# Nanobody swaps against Photobacterium VgrG

The target was the type VI secretion system tip protein VgrG from Photobacterium, possibly a single domain of it.

Target sequence: MASGLQFTFTVEGLDASTFAVTEFRGSDGLSLPFSFSIDLASRNPSLSPNDTVDRNCSLSVWREGELKQQWFGIVAGFSQGDTGYHHTLYQVQMIPPIGRLALRHNSRIFGGDSN

Starting nanobody, numbered sequentially rather than by an antibody scheme: QVQLVESGGGLVQPGGSLRLSCAASGSLFSIFNMGWYRQAPGKQRELVAHISRSGSTDYADSVKGRFTISRDNAKNTVYLQMNSLKPEDTAVYYCNETIRASFDGKPAYTPRGNSWGQGTQVTVSS

Here is the predicted structure of the unmutated complex.
């Protein structure tokens, strides 16, 4: 395929250079709800769910410096994978912000959903 | 920032073989998927072979059975063994880090950014 796209992933509270995207998979049968599984590399070997889960995050797609697409959501899951020589692999699960309300509804519910 | 240096190209007769090498420096080589691309005059750059971090491979139909991609993570190097070369294989060959993105189970491969080496020329002349 001839499209040269660049991908960036950021998490609130972590430096923008923390992660490099290596692969991702998403589902989008309808505009709601999206769900992404994103494979990441980082020079920081000590990232944990406490650093990431329930935080705001974004996945951005760029072509030659121009932002082409961006998703905003929350980190719903975070796991550590293999360690390379200088980097550690991670995987994150990213869901829409409305999904955060669903995660908080163990025994309670906010009012009606807006989307 | 990654630096990519392709080598091993040359002039060869149809039916001949070449082995291309791609050395990466400053790279996260062992954790990225890698691809070999080629660009013939007047054509767009196309992926010819892909190898995942774990060694799984995929090939364009036009080279399947003739080309073999491999990698040596200890040397930060990816290789392309090209056998049974045809005039149609004449092109500048490039390697690059490659992202596999899947939407609704449909995979696509794209270079990880616009950073390319100088490439290595392969010429197959009858």
């Amino acid at each position: 395929m001839a499209s040269g796209l660049q991908f960036t992933f950021t998490v609130e509270g972590l430096d923008a250079s923390t992660f490099a995207v290596t692969e991702f998979r998403g589902s989008d049968g309808l505009s709601l709800p999206f769900s992404f599984s994103i494979d990441l590399a980082s020079r920081n070997p000590s990232l944990s769910p406490n650093d990431t889960v329930d935080r705001n995050c974004s996945l951005s797609v760029w072509r030659e410096g121009e932002l082409k697409q961006q998703w905003f959501g929350i980190v719903a899951g975070f796991s550590q994978g293999d360690t390379g020589y200088h980097h550690t692999l991670y995987q994150v699960q990213m869901i829409p912000p409305i999904g955060r309300l669903a995660l908080r509804h163990n025994s309670r519910i906010f009012g009606g959903d807006s989307n | 920032q990654v630096q990519l240096v392709e080598s091993g190209g040359g002039l060869v007769q149809p039916g001949g073989s070449l082995r291309l090498s791609c050395a990466a420096s400053g790279s996260l080589f062992s954790i990225f998927n890698m691809g070999w691309y080629r660009q013939a005059p007047g054509k767009q750059r196309e992926l010819v072979a892909h190898i995942s971090r774990s060694g799984s491979t995929d090939y364009a139909d036009s080279v399947k059975g003739r080309f073999t991609i491999s990698r040596d993570n200890a040397k930060n190097t990816v290789y392309l063994q090209m056998n049974s070369l045809k005039p149609e294989d004449t092109a500048v060959y490039y390697c690059n880090e490659t992202i596999r993105a899947s939407f609704d189970g449909k995979p696509a491969y794209t270079p990880r950014g616009n950073s390319w080496g100088q490439g290595t020329q392969v010429t197959v002349s009858s």

Every structure and binding outcome here was computed, and none was measured.

## R53G/F103Y/T110I

In the binder, Arg53 (CDR2) formed a salt bridge with target Asp82 and touched Leu89. In CDR3, Phe103 lay against target Phe24, Phe36 and Trp71, and Thr110 against Leu5 and Phe7. Of the two, the starting design and this candidate, the better predicted binder was the starting design, which remained the template. The candidate could not be placed reliably, so contacts offered no explanation.

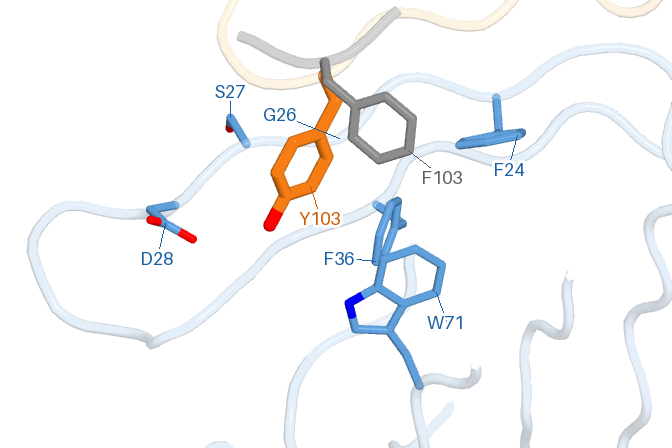
F103Y near target Phe24, Phe36 and Trp71, with the old side chain gray, the new one orange and target residues blue. Throughout, dashed lines are the polar contacts of just the one model drawn; a bond that most other predictions lack is treated as absent in the text.

## T110I

Besides touching target Leu5 and Phe7, Thr110 hydrogen-bonded to the Leu5 backbone. Carrying T110I, the binder was predicted to bind like the template, which was retained. Isoleucine kept the nonpolar contacts without the bond, suggesting that the hydroxyl was dispensable.

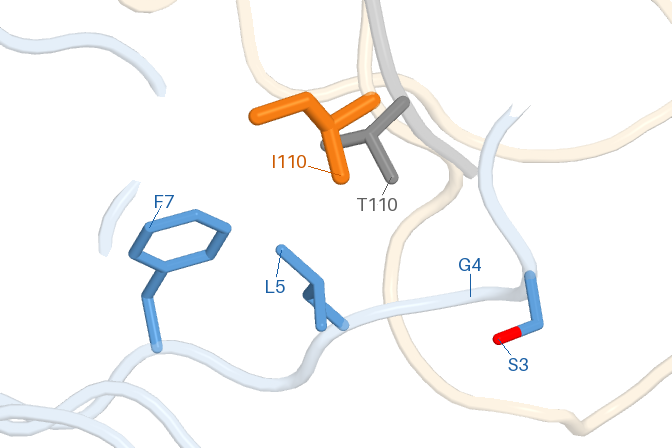
T110I near target Leu5 and Phe7.

## A101Y

Ala101 in CDR3 touched target Phe24. As a result of A101Y, predicted affinity rose greatly, and the candidate became the template. Tyrosine reached target Phe7 as well, probably covering an aromatic patch that alanine had left exposed.

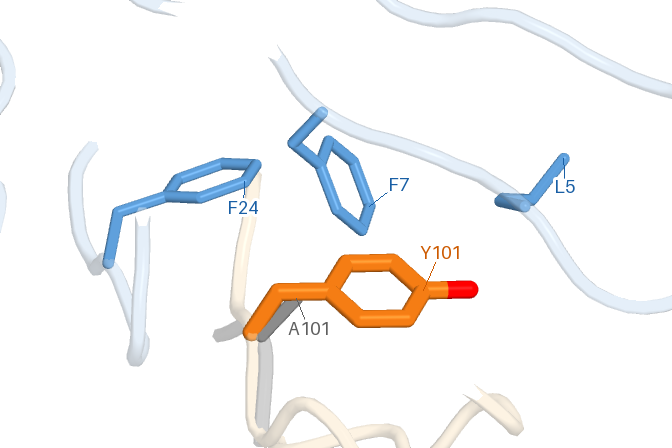
A101Y near target Leu5, Phe7 and Phe24.

## L28I/F103W/D104N

Leu28 in CDR1 touched target His87, Phe103 sat among the target's aromatics, and Asp104 bonded backbone to backbone with target Gly26. Between template and candidate, the better predicted binder was the candidate, and all three swaps were carried forward.

Ile28 still met target His87. Trp103 exchanged target Phe24 and Trp71 for Gly26, Ser27, Asp28 and Phe34, keeping Phe36. Asn104 kept the backbone bond, touched target Ser27 and hydrogen-bonded to Asp28. A broader ring and the removal of a negative charge beside that aspartate may both have helped.

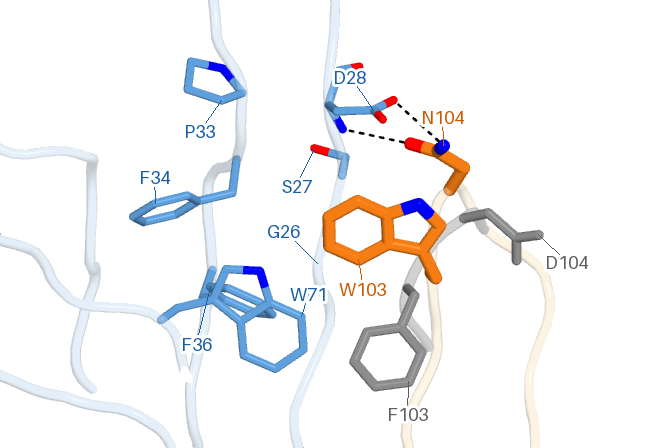
F103W and D104N near target Gly26, Ser27, Asp28, Phe34 and Phe36.

## Y101M/N104Y

In this template, Tyr101 covered target Leu5, Phe7 and Phe24, while Asn104 bonded to target Gly26 and Asp28. With Y101M/N104Y, the binder was expected to bind far worse, and the template stayed. Met101 missed target Leu5, and Tyr104 only rested against target Ser27. The vanished hydrogen bonds were a plausible cost.

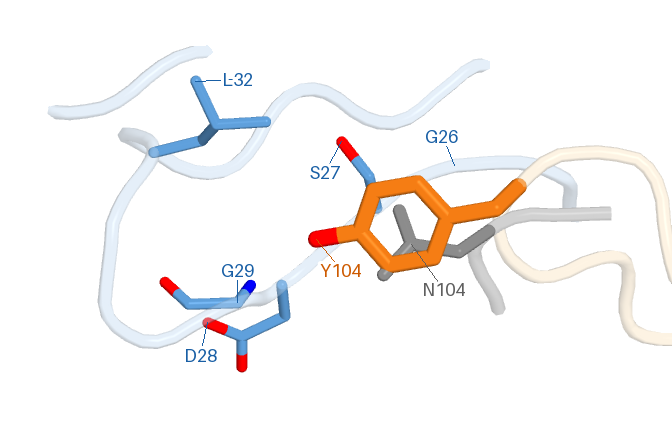
N104Y near target Gly26, Ser27 and Asp28.

## Y101F/S102L/N104G

Between Tyr101 on its hydrophobic patch and Asn104 beside target Asp28, Ser102 paired its backbone with target Phe24 and Gly26. These swaps caused a large loss of predicted affinity and were dropped. Leu102 preserved the pairing and reached target Arg25, but Phe101 touched only Phe24, and Gly104 merely grazed Gly26. Thinner contact on both sides of position 102 probably mattered.

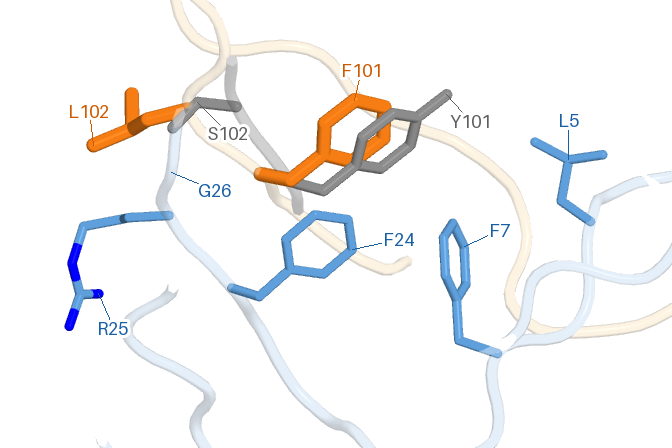
S102L and Y101F near target Phe7, Phe24, Arg25 and Gly26.

## Y101T/N104G/R112K

Tyr101 and Asn104 held the contacts just described, while Arg112 in CDR3 skimmed target Leu5, Gln6, Ala20 and Val21. Of the two designs, the template was by far the better predicted binder and was kept.

Thr101 lost target Leu5, Gly104 lost its hydrogen bonds, and Lys112 stayed peripheral. Binder Ile31 also left target His87 and Leu89. New framework contacts with the target's N-terminus apparently did not compensate.

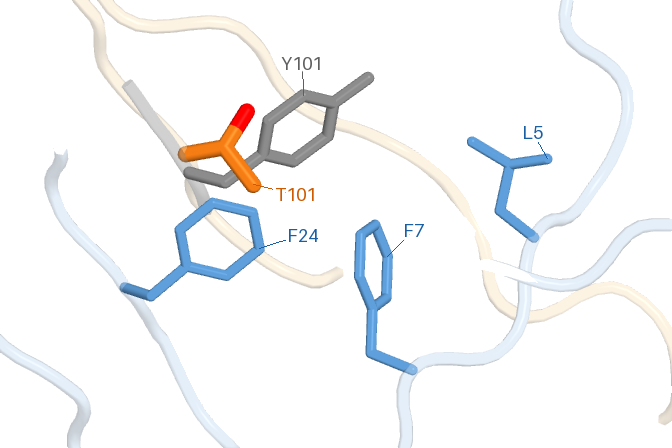
Y101T near target Leu5, Phe7 and Phe24.

## S102L/W103L/T110L

Ser102 paired with the target backbone, Trp103 spanned target Gly26 to Asp28 plus Phe34 and Phe36, and Thr110 met target Leu5 and Phe7. Carrying three leucines there, the binder was predicted to bind far worse, so the template stood. No dependable binding arrangement emerged, leaving the cause unresolved.

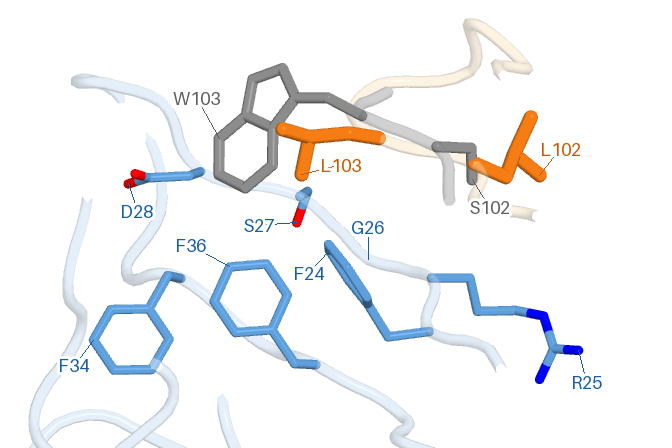
W103L and S102L near target Phe24, Gly26, Phe34 and Phe36.

## I28D/R100S/N104P

Ile28 touched target His87, Arg100 in CDR3 formed a salt bridge with target Glu23, and Asn104 bonded to target Gly26 and Asp28. As a result of these swaps, predicted affinity fell, and none was kept.

The binder's new Asp28 hydrogen-bonded along target Tyr85 to His87, but Ser100 lost the salt bridge and Pro104 made no lasting contact. Proline lacks a backbone NH, which may have disturbed the loop, since Trp103 also left target Ser27, Asp28 and Phe34.

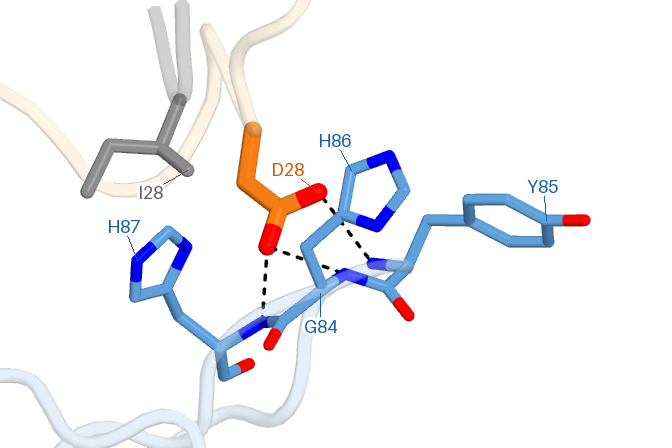
I28D near target Gly84, Tyr85, His86 and His87.

## F32Y/Y101I/S102Y

Phe32 in CDR1 rested on target Thr22, Tyr101 covered the Leu5 patch, and Ser102 paired with the target backbone. The predictions strongly preferred the template to this candidate, so it stayed. Tyr32 and Tyr102 preserved the old contacts, but Ile101 missed target Leu5. Binder Ile31 lost target Leu89 and Trp103 lost Phe34, suggesting a looser fit overall.

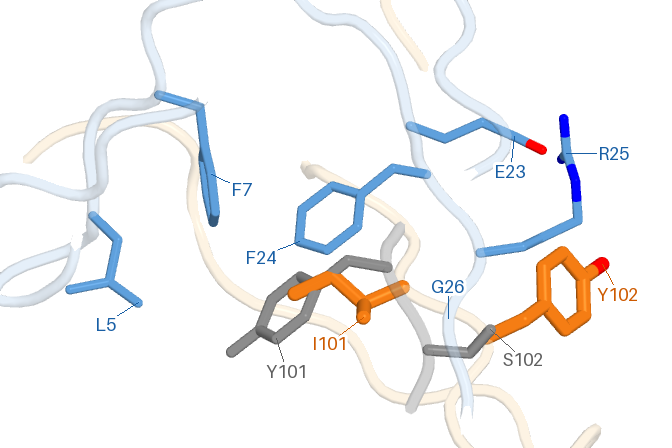
S102Y and Y101I near target Leu5, Phe7, Phe24 and Arg25.

## R53L/N104D/N114Y

Arg53 paired with target Asp82, Asn104 bonded to target Asp28, and Asn114 in CDR3 brushed target Ser3, Gly4 and Gln6. With these swaps, the binder was expected to bind worse, and the template was unchanged.

Leu53 kept target Leu89 without the salt bridge, Asp104 lost the bonds to Asp28, and Tyr114 met Gln6. CDR1 traded target His87 and Leu89 for Ala41 to Arg43. Poorer charge matching at 53 and 104 was a possible cause.

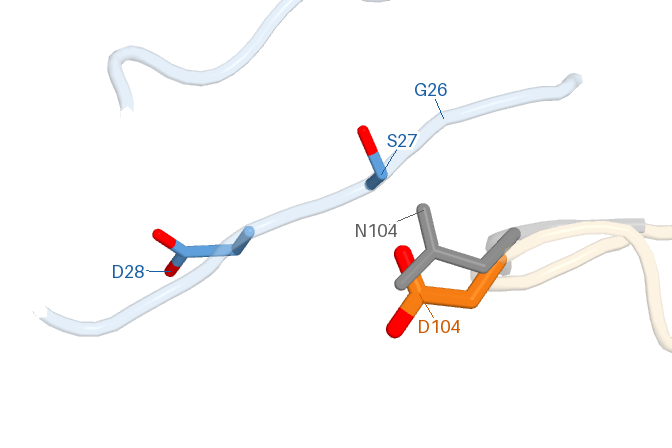
N104D near target Gly26, Ser27 and Asp28.

## I28T/R100K

Ile28 lay against target His87, while Arg100 combined its Glu23 salt bridge with a backbone bond to target Phe24. Predicted affinity was gained through I28T/R100K, and the candidate became the template.

Thr28 scarcely reached target His87, and Lys100 kept the backbone bond and Glu23 contact without the salt bridge. Binder Ser27 and Tyr37 newly touched target His86 and Met1, respectively. These changes did not clearly explain the gain.

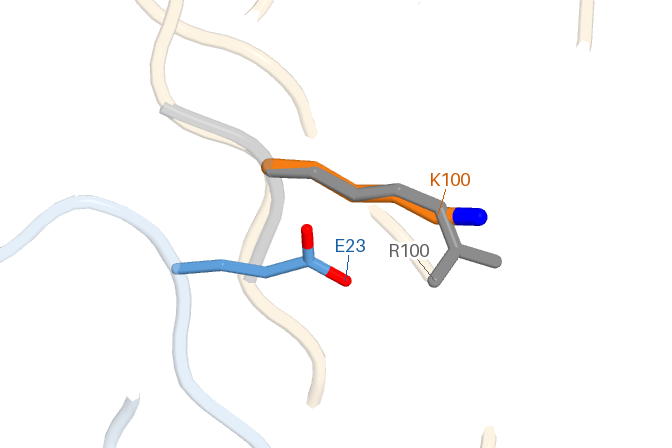
R100K near target Glu23.

## I99F/K100R/W103N

Ile99 in CDR3 touched target Phe7 and Thr22, Lys100 lay beside target Glu23, and Trp103 reached target Phe34 and Phe36. Of the two, the template was much the better predicted binder and remained in use.

Phe99 added target Val21, and Arg100 restored the salt bridge but lost the backbone bond. Asn103 made no persistent contact, and Asn104 lost a bond to target Asp28. Removing the large ring seemed the likeliest cost.

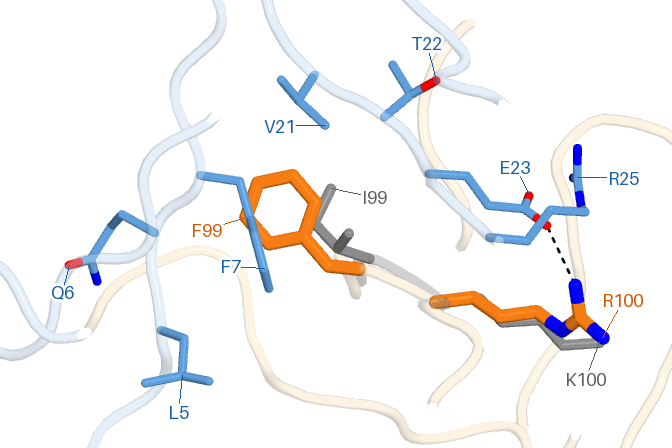
I99F and K100R near target Phe7, Val21, Thr22 and Glu23.

## T28L/Y101G/W103S

Thr28 grazed target His87, Tyr101 here touched target Phe7 and Phe24, and Trp103 reached target Phe34 and Phe36. Carrying these swaps, the binder was predicted to bind far worse, and they were discarded. Its placement was too uncertain to read contacts from, though losing both aromatic side chains was a plausible cause.

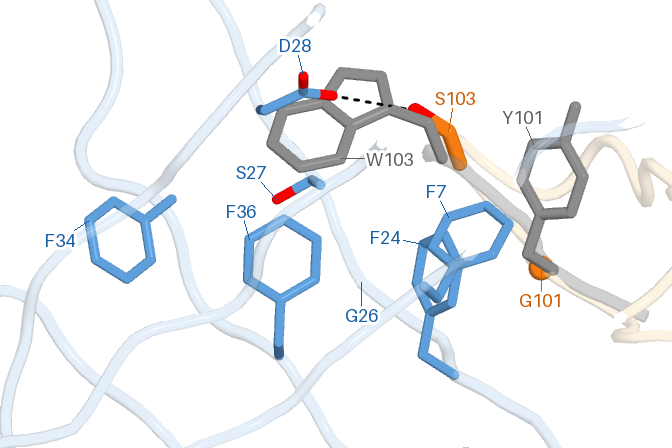
W103S and Y101G near target Phe7, Phe24, Phe34 and Phe36.

## S27D/I31V/N33M

In CDR1, Ser27 touched target His86, Ile31 touched target His87 and Leu89, and Asn33 hydrogen-bonded to target Glu23. As a result of these swaps, predicted affinity rose, and the candidate became the template.

Asp27 formed a salt bridge with target Arg43 and a backbone hydrogen bond to His87. Val31 added target Ala41, while Met33 made no steady contact. Binder Pro111 and Gly113 gained backbone bonds to target Leu5. The new charge pair may have helped, but no swap was tested alone.

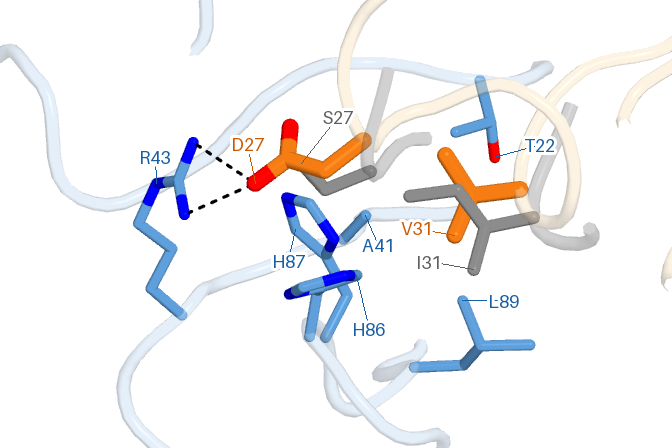
I31V and S27D near target Ala41, Arg43, His86, His87 and Leu89.

## D27Q/F32S/W103Y

Asp27 paired with target Arg43, Phe32 rested on target Thr22, and Trp103 stretched from target Gly26 to Phe36. Between template and candidate, the template was the far better predicted binder and was kept.

Gln27 reduced the salt bridge to a hydrogen bond, Ser32 lost contact, and Tyr103 gained target Trp71 but gave up Asp28 and Phe34. Each change could have contributed.

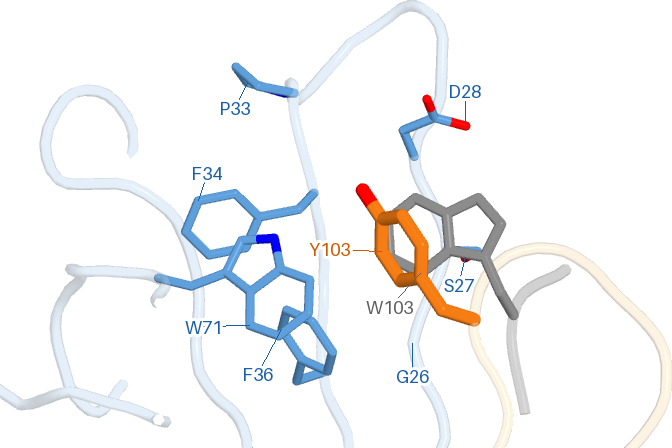
W103Y near target Asp28, Phe34, Phe36 and Trp71.

## What the target wants from a binder

The best design carried S27D/L28T/I31V/N33M/R100K/A101Y/F103W/D104N. It was predicted to bind far better than the start, with a confidently modelled interface.

Final sequence: QVQLVESGGGLVQPGGSLRLSCAASGDTFSVFMMGWYRQAPGKQRELVAHISRSGSTDYADSVKGRFTISRDNAKNTVYLQMNSLKPEDTAVYYCNETIKYSWNGKPAYTPRGNSWGQGTQVTVSS

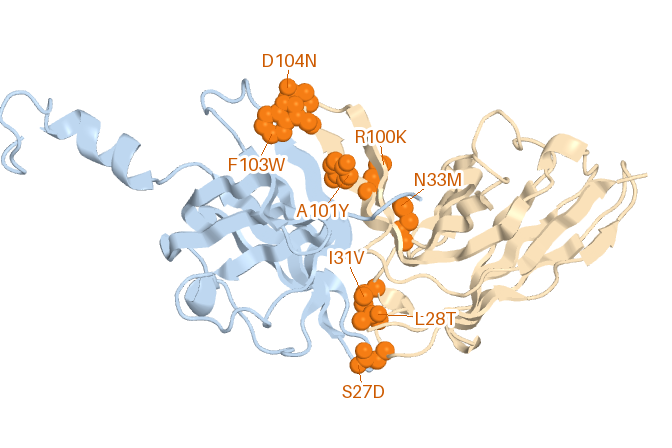
The final complex, with the target pale blue, the binder pale orange and side chains that differ from the start as orange spheres.

The predictions favored a CDR3 whose backbone paired with target Phe24 and Gly26 through binder positions 100, 102 and 104. Tyr101, over target Leu5, Phe7 and Phe24, gave the only gain isolated to one swap. Other preferences were inferred from combined swaps: a large aromatic at 103, preferably tryptophan, against target Phe34 and Phe36, and a neutral hydrogen-bonding asparagine at 104 beside target Asp28.

Around that core, the favored design had acidic Asp27 facing target Arg43 and basic Arg53 facing target Asp82. Nonpolar Val31 met target Ala41, His87 and Leu89, while Phe32 and Ile99 covered target Thr22. Position 110 accepted threonine or isoleucine, and the salt bridge to target Glu23 appeared dispensable.

The predictions argued against replacing Tyr101, Trp103 or Asn104, enlarging Ser102, or removing the charge at 27 or 53. Every such candidate fared worse, although each carried other swaps as well.